The target was the bacterial endoribonuclease YbeY.

Target sequence: METDIIPPSCCKIKSKNISLIVKHIFKELYPDIGKNKVLEIIFVSENEIRDYNKQYRKIPRSTNVLTFMYSELDDYIPTLASIVLCIDVIKRRAKAHKRGINDELKHTLIHGILHAAGFDHHKLSQRKKMRALEDKYMKEFQTVVLI

Starting minibinder sequence: MKKPGAGFLIALAISELIDTGLSKEEVIEKVLKKVFGEESKNPKNAEYFKKLAKEIESGIDKDGEKYKKPKVYV

Backbone model:
Amino acid sequence: METDIIPPSCCKIKSKNISLIVKHIFKELYPDIGKNKVLEIIFVSENEIRDYNKQYRKIPRSTNVLTFMYSELDDYIPTLASIVLCIDVIKRRAKAHKRGINDELKHTLIHGILHAAGFDHHKLSQRKKMRALEDKYMKEFQTVVLI
Amino acid sequence: MKKPGAGFLIALAISELIDTGLSKEEVIEKVLKKVFGEESKNPKNAEYFKKLAKEIESGIDKDGEKYKKPKVYV
């Protein structure tokens, strides 16, 4: 799975390490999906992500992440999904969770990657499975630095 | 200049077509302004945005008027 990363203007991120996490997860969970497609990772402002959340989910609030899924659209779109992230909201949530920003970003990124791979958390069993995968990958990538 | 992927821009353009009913040209201009702000009209970048606009238009044309919004998760 190839990645295309649009970094935040406010800070440096380790794009190669983000791409490494994406490739590992997709190789393990869906080795054939996205063979000719790109996964986009886009950092945006808090105002921008709030506007997207209002437009697409009808919730006029900021959030840490929005994952746009194109897999149910026709194959003409060269992108599998777009993971839209807001570093300012992630920083605020890291503080509230008493956790470093690197781990908060990593957890948020893995969550978005799992949605891009087709995981869902509408049902309790699906939430438990998704959480178990998040915990697994957080342990596996515990030494990987993203920010 | 930041370089968002064509997929995201095409998805935004299709959503605007559904929501507004504006022409393709109007929708593409609106999307480029939304994502890039005033840089979309900077004459220094005119060739870049001209190429990008044609890429978005091609994606809309390949959709074949099916016009579906992407599913979006938190």

Every structure was predicted, and every binding outcome was inferred from those models rather than measured.

The first step made the replacement G7A in binder helix 1, and the predicted interaction with the target was essentially unaffected. Glycine had only grazed target E40, Y70, I77 and T79, whereas alanine formed a backbone hydrogen bond to E40 and rested against the others. Losses elsewhere, including the contact of binder A11 with target Y70, may have offset this. The starting design remained the parent sequence, the best so far and the basis for the next step.

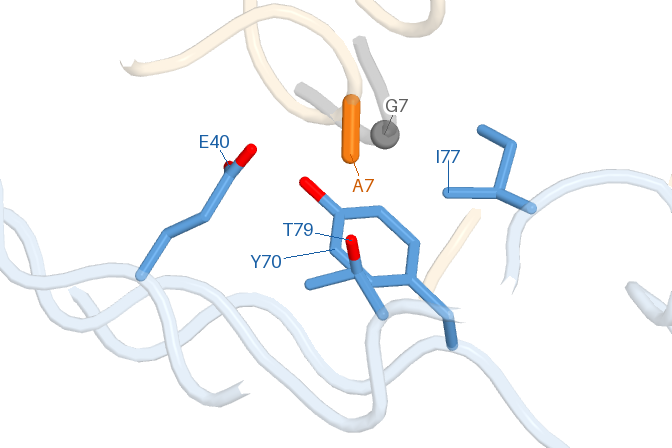
G7A near target E40, Y70, I77 and T79, with the old side chain in gray, the new one in orange and target residues in blue. Dashes in these pictures mark polar contacts in a single prediction; a bond that most other predictions lack is treated as absent in the text.

When K2P was applied to the binder's N-terminal loop, predicted binding went down. Lysine had brushed target I6 and P7, while proline made no lasting contact. Its ring may have restricted the loop unfavorably, although such light contacts explained little.

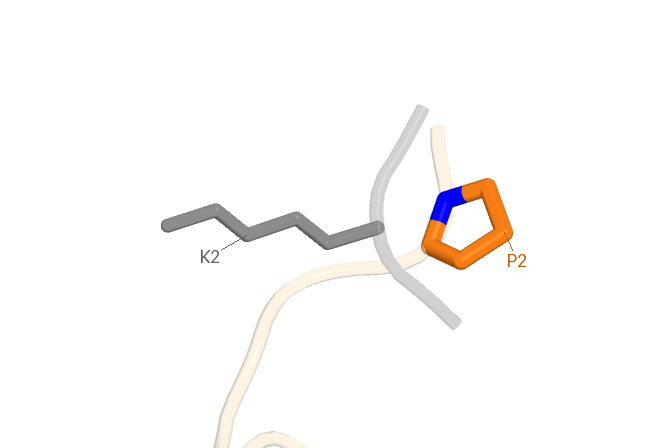
K2P, with the old binder laid onto the new pose and no target residue near enough to draw.

Against the parent sequence, F8N with K71R was predicted to lose heavily on binding. In helix 1, binder F8 had sat among target I42, Y52, F68 and V84. In the binder's strand, K71 had paired with the backbone of target M69 and formed a salt bridge to target E72. The variant could not be placed reliably. Removing an aromatic ring from a hydrophobic patch was a plausible cause, but neither replacement was tested alone.

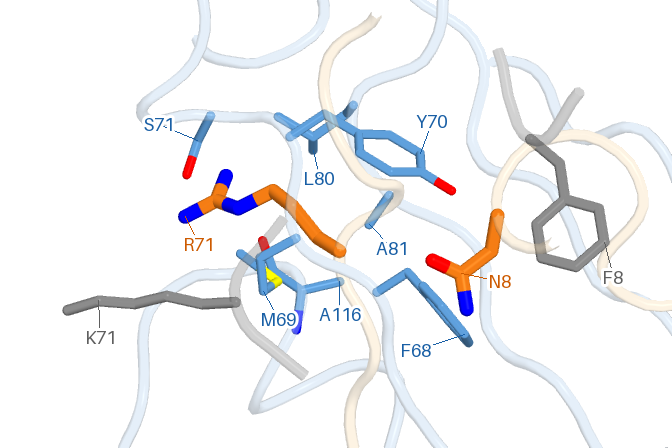
F8N and K71R laid onto the earlier design's pose, with target residues including F68, M69 and Y70.

Computed binding strength for the K3L and F8N variant seemed far lower than for the parent sequence. Binder K3, in the N-terminal loop, had made only glancing contact with target D4 and I6, and again no dependable pose emerged. The shared replacement cast suspicion on F8N.

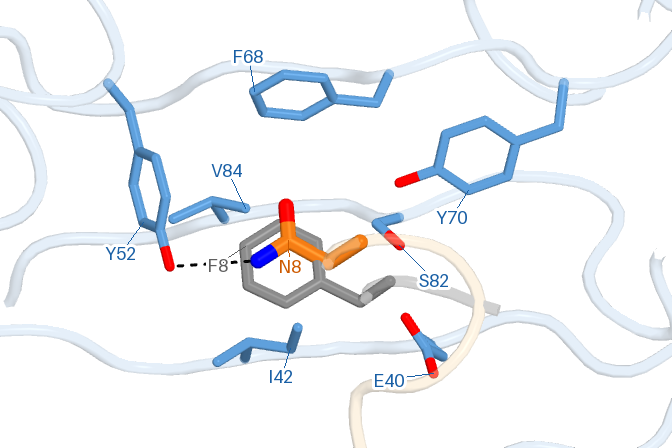
F8N with target I42, Y52, F68 and V84.

The modelled interaction benefited from L12Q together with E55Y. In helix 1, Q12 kept leucine's contacts with target Y52 and Y56 and added hydrogen bonds to target Q55 and Y56. In helix 3, binder E55 had lacked a stable partner, whereas tyrosine reached target L73 and I77. Either an amide beside polar groups or a ring against aliphatic side chains could have supplied the gain. Both replacements entered the parent sequence.

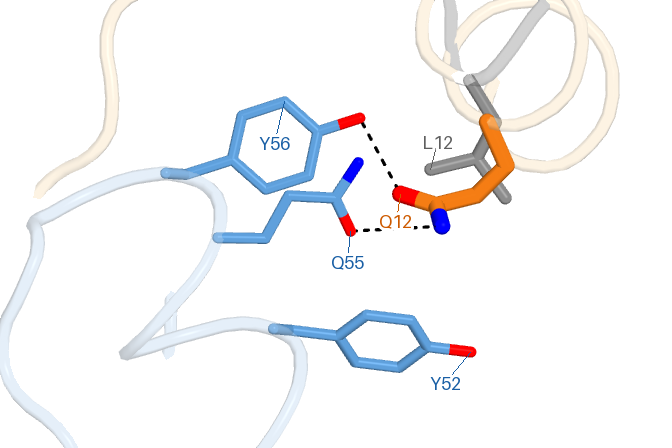
L12Q with target Y52, Q55 and Y56.

With F8N and V74T applied, binding was expected to go down. Binder N8 still touched target I42 and Y52 and hydrogen-bonded to the latter, but no longer reached target F68, S82 or V84, suggesting that it underfilled the patch. At the binder's C-terminus, T74 retained valine's contact with target R57 and backbone hydrogen bond to H111, but lost those to target H115 and H121.

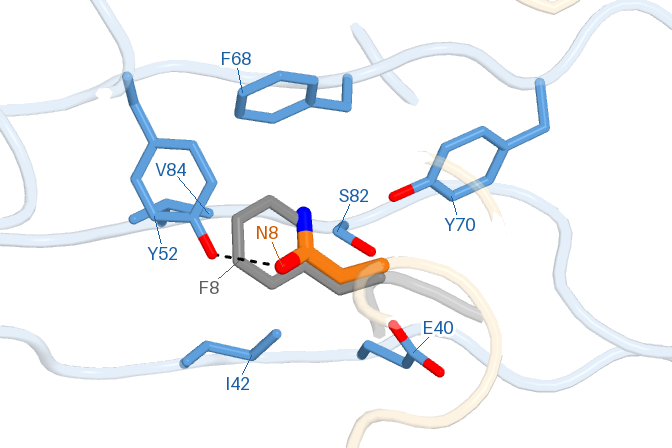
F8N with target I42, Y52, F68, S82 and V84.

Against the parent sequence, P4R with G7A likely tied on predicted binding. In the N-terminal loop, R4 kept proline's contact with target I6 and added a hydrogen bond to the backbone of target I5. Binder A7 added contacts with target Y70 and T79. These additions brought no evident advantage, and neither replacement was retained.

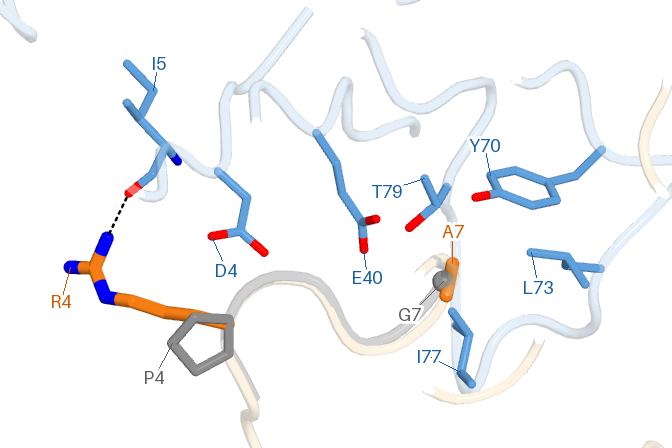
G7A and P4R with target residues including I5, E40, Y70 and T79.

Predicted binding strength for the A6E and L52R variant was far higher than for the parent sequence, and both replacements were carried forward. The contacts hardly explained this: binder position 6 kept its backbone hydrogen bond to target E40, position 52 in helix 3 stayed against target I77, and binder K71 gained a salt bridge to target E72. Glutamate may have stabilized the start of helix 1, where negative charge suits the helix dipole, while arginine offered a long nonpolar stem with a polar tip.

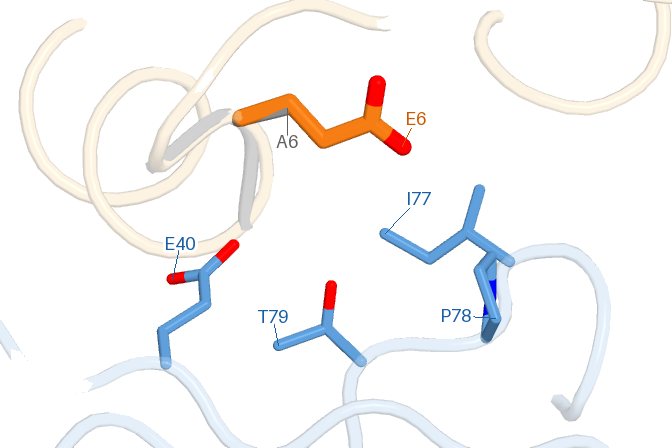
A6E with target E40, I77, P78 and T79.

The computed interaction suffered greatly when G5S was combined with the reversion R52L. Loop residue G5 had hydrogen-bonded through its backbone to target D4. Serine instead bonded to target E40 and T79, and binder residues 6 to 8 lost their backbone bonds to E40, as though serine had competed for it. Binder L52 also failed to hold the contact with target I77, so either change could have been responsible.

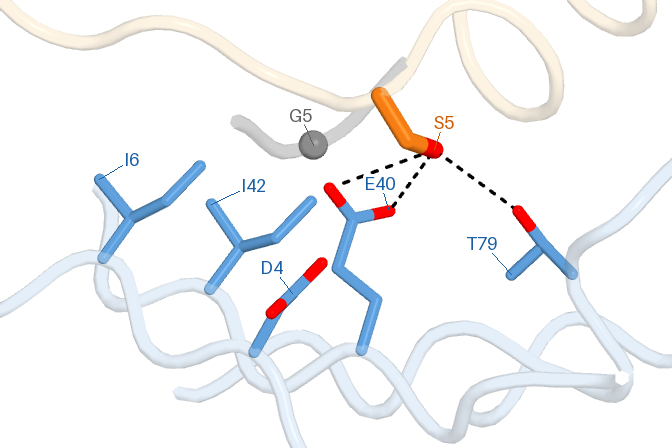
G5S with target D4, I6, E40, I42 and T79.

When E6K alone was applied, predicted binding fell sharply. Binder E6 had made a backbone hydrogen bond to target E40, but the lysine variant had no reliable placement. Positive charge evidently did not help near this acidic residue, perhaps because it destabilized the helix end that presented the backbone to it.

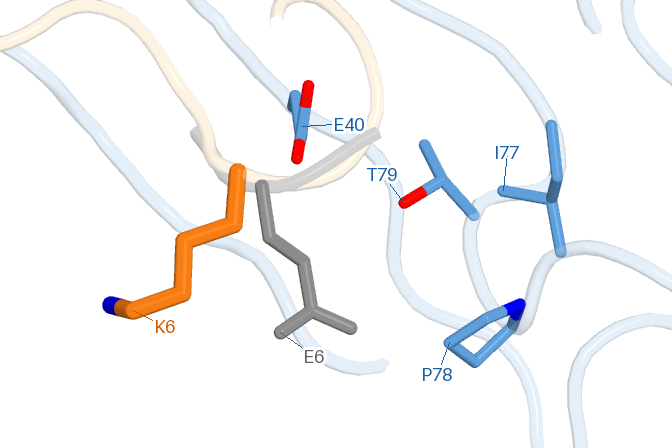
E6K with target E40, I77, P78 and T79.

Against the parent sequence, K68A likely lost on modelled binding. This lysine, in the loop before the binder's strand, had only skimmed target L73, and alanine had no persistent contact. Binder R52 also left target I77, so the cost may have been indirect.

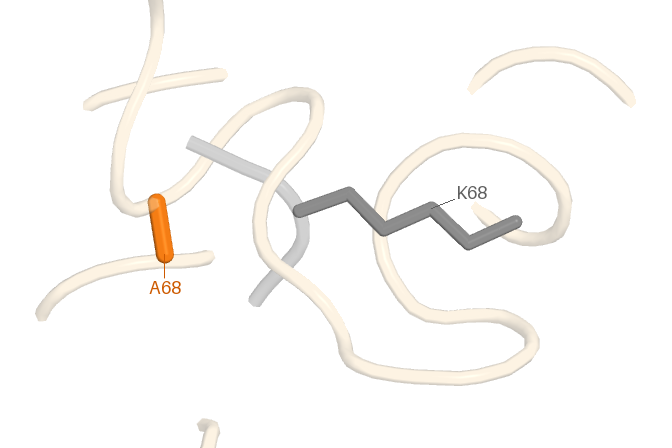
K68A, with the old binder laid onto the new pose and no target residue within drawing range.

Binding strength for the F8Y and Y73F variant was computed to be far below that of the parent sequence. In the strand, F73 preserved backbone pairing with target T67 and contacts with M69 and H115. The pose shifted, however: binder Y8 left the hydrophobic patch for target Y56, and binder P4 moved from target I6 onto Y52, F68 and V84. This suggested, without isolating the cause, that the patch accommodated the added hydroxyl poorly.

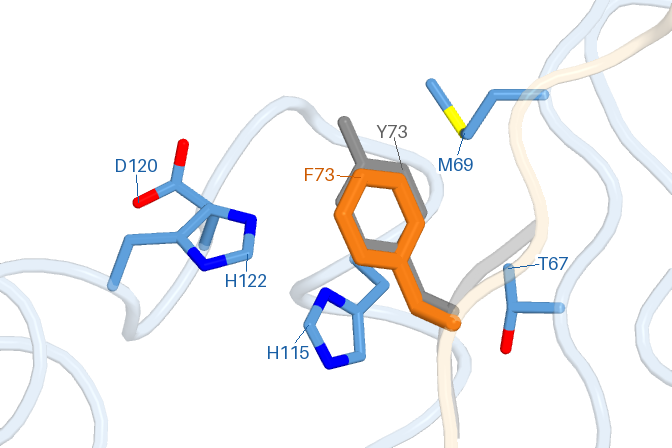
Y73F with target T67, M69, H115, D120 and H122.

The predicted interaction between the target and the P4K and E6N variant suffered severely. Binder position 4 moved from target I6 to D4, and binder R52 slid from target I77 to P78. N6 kept the backbone bond to target E40, so the penalty may have come from losing glutamate's charge, proline's rigidity or both.

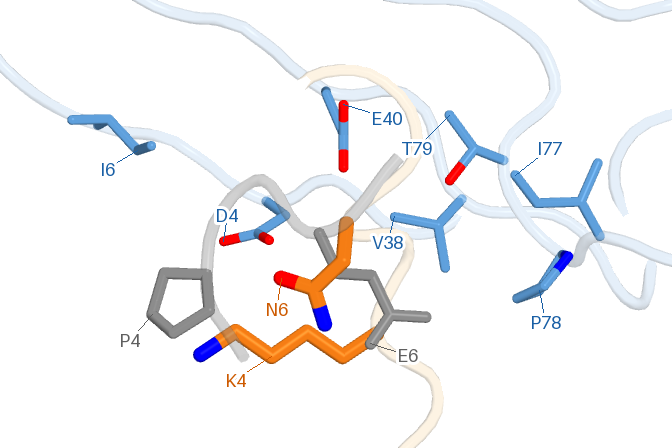
E6N and P4K with target residues including D4, I6, E40 and I77.

With E6R and G7N applied, expected binding dropped steeply. Both binder positions had made backbone hydrogen bonds to target E40, and the variant yielded no trustworthy pose. The result echoed E6K, although crowding by asparagine could also have contributed.

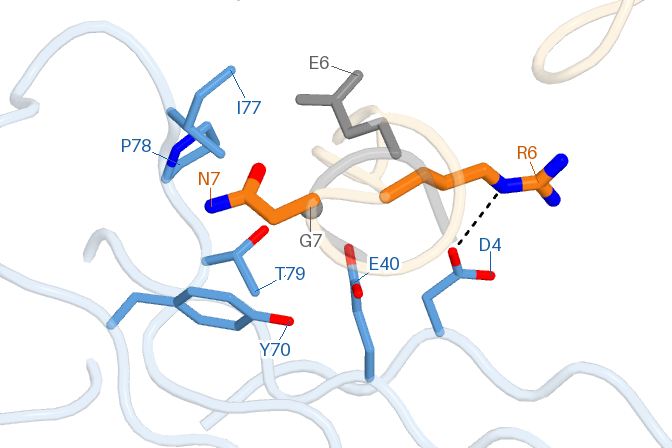
G7N and E6R with target residues including E40, Y70, I77 and T79.

Against the current parent sequence, G7A alone was predicted to win on binding, and it was adopted. Alanine kept the backbone bond to target E40 and set its methyl group against target Y70 and T79. Binder E6 now touched target I77, binder R52 hydrogen-bonded to the backbone of target Y76, and binder K69 left the like-charged target K58 for Y56, although the salt bridge to target E72 was lost. Since G7A had tied earlier, its value probably depended on the background containing E6 and R52.

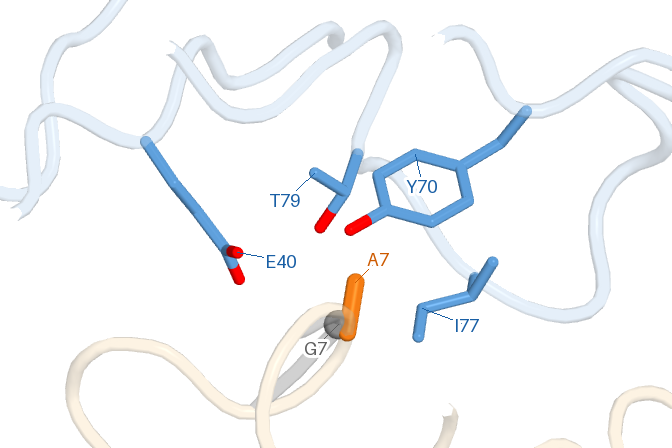
G7A with target E40, Y70, I77 and T79.

Modelled binding strength for the helix 3 variant carrying R52E and K54Q seemed far lower than for the parent sequence. Q54 kept lysine's contact with target Y76 and added a backbone hydrogen bond, but E52 lost arginine's hold on both Y76 and I77. Glutamate is shorter and its charged side chain cannot donate hydrogen bonds, which made R52E the likelier cause.

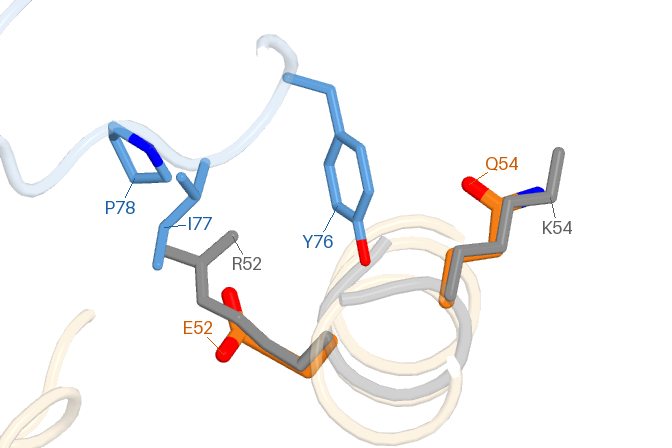
R52E and K54Q with target Y76, I77 and P78.

The computed interaction suffered under A11T with P70M. Position 11 in helix 1 stayed at the margin of the interface. Just before the binder's strand, M70 kept proline's contacts with target F68 and Y70 but not Y56, which also lost binder S15 and K69 as partners. A looser fit around that tyrosine may have accounted for the decline.

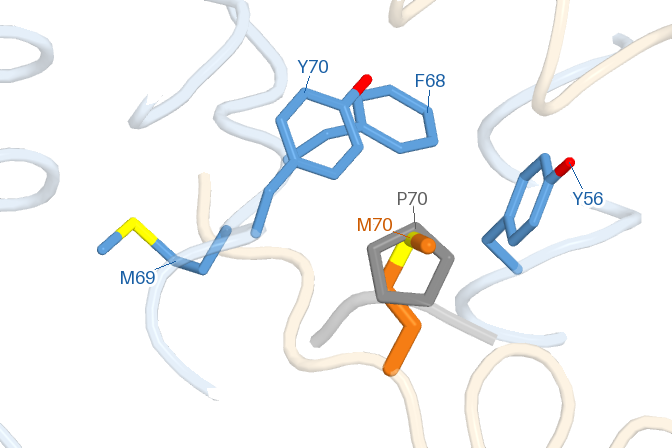
P70M with target Y56, F68, M69 and Y70.

When Y55F and Y73K were applied, predicted binding went down. Binder F55 stayed on target I77 but exchanged Y76 for Y70 and L73. Binder K73 kept the pairing with target T67 and the contact with H115, and gained a salt bridge to D120 while losing M69. The new charge pair apparently did not compensate for the altered aromatic packing.

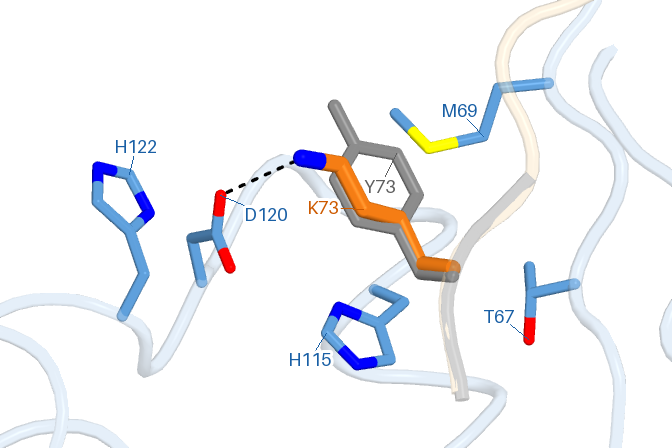
Y73K with target T67, M69, H115, D120 and H122.

Against the parent sequence, P70K lost by a wide margin on predicted binding. Lysine touched target M69 and Y70 but gave up Y56 and F68, and binder S15 and K69 again parted from target Y56. Together with the P70M variant, this implied that proline's compact, rigid ring suited the aromatic cluster better than a long, flexible chain.

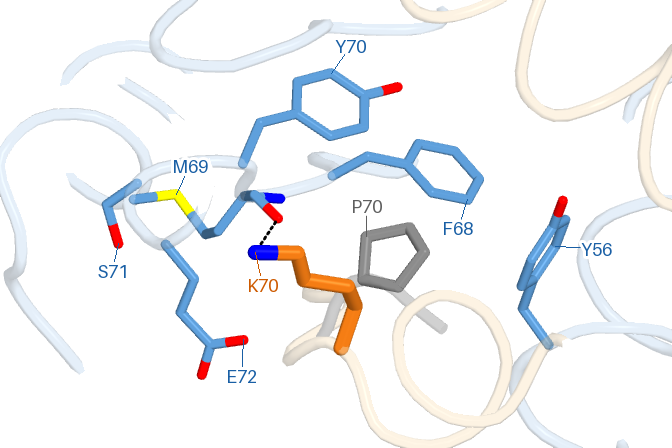
P70K with target residues including Y56, F68, M69 and Y70.

The best design overall carried A6E, G7A, L12Q, L52R and E55Y. Its interface was modelled with confidence, and it was predicted to bind far better than the starting design.

Final sequence: MKKPGEAFLIAQAISELIDTGLSKEEVIEKVLKKVFGEESKNPKNAEYFKKRAKYIESGIDKDGEKYKKPKVYV

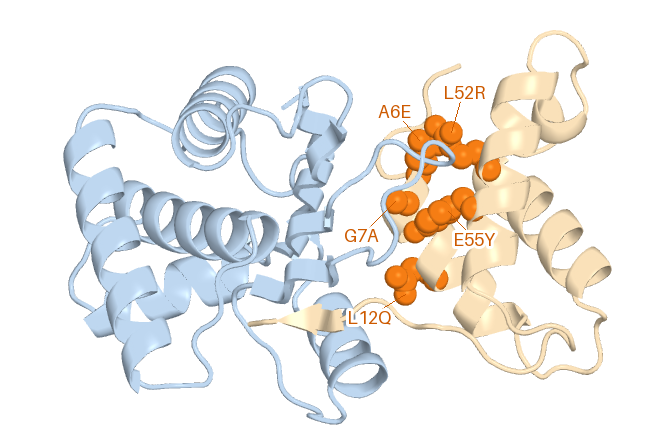
The final complex, with the target in pale blue, the binder in pale orange and side chains that differ from the start as orange spheres.

The predictions favored a binder with phenylalanine at position 8 against target I42, Y52, F68 and V84, and proline at 70 against target Y56, F68 and Y70. The adjoining strand paired with target T67 and M69, with binder V72 and Y73 supplying nonpolar and aromatic packing. Near target E40, the preferred binder residues were glycine at 5, glutamate at 6 and, in the improved background, alanine at 7. Arginine at 52 and tyrosine at 55 suited the target loop bearing Y76 and I77, and glutamine at 12 suited target Y52 and Y56, although each arrived as part of a pair. The models disfavored positive charge at binder position 6, long flexible chains at 70, proline at 2 and alanine at 68, along with variants that included asparagine or tyrosine at 8 or gave up R52.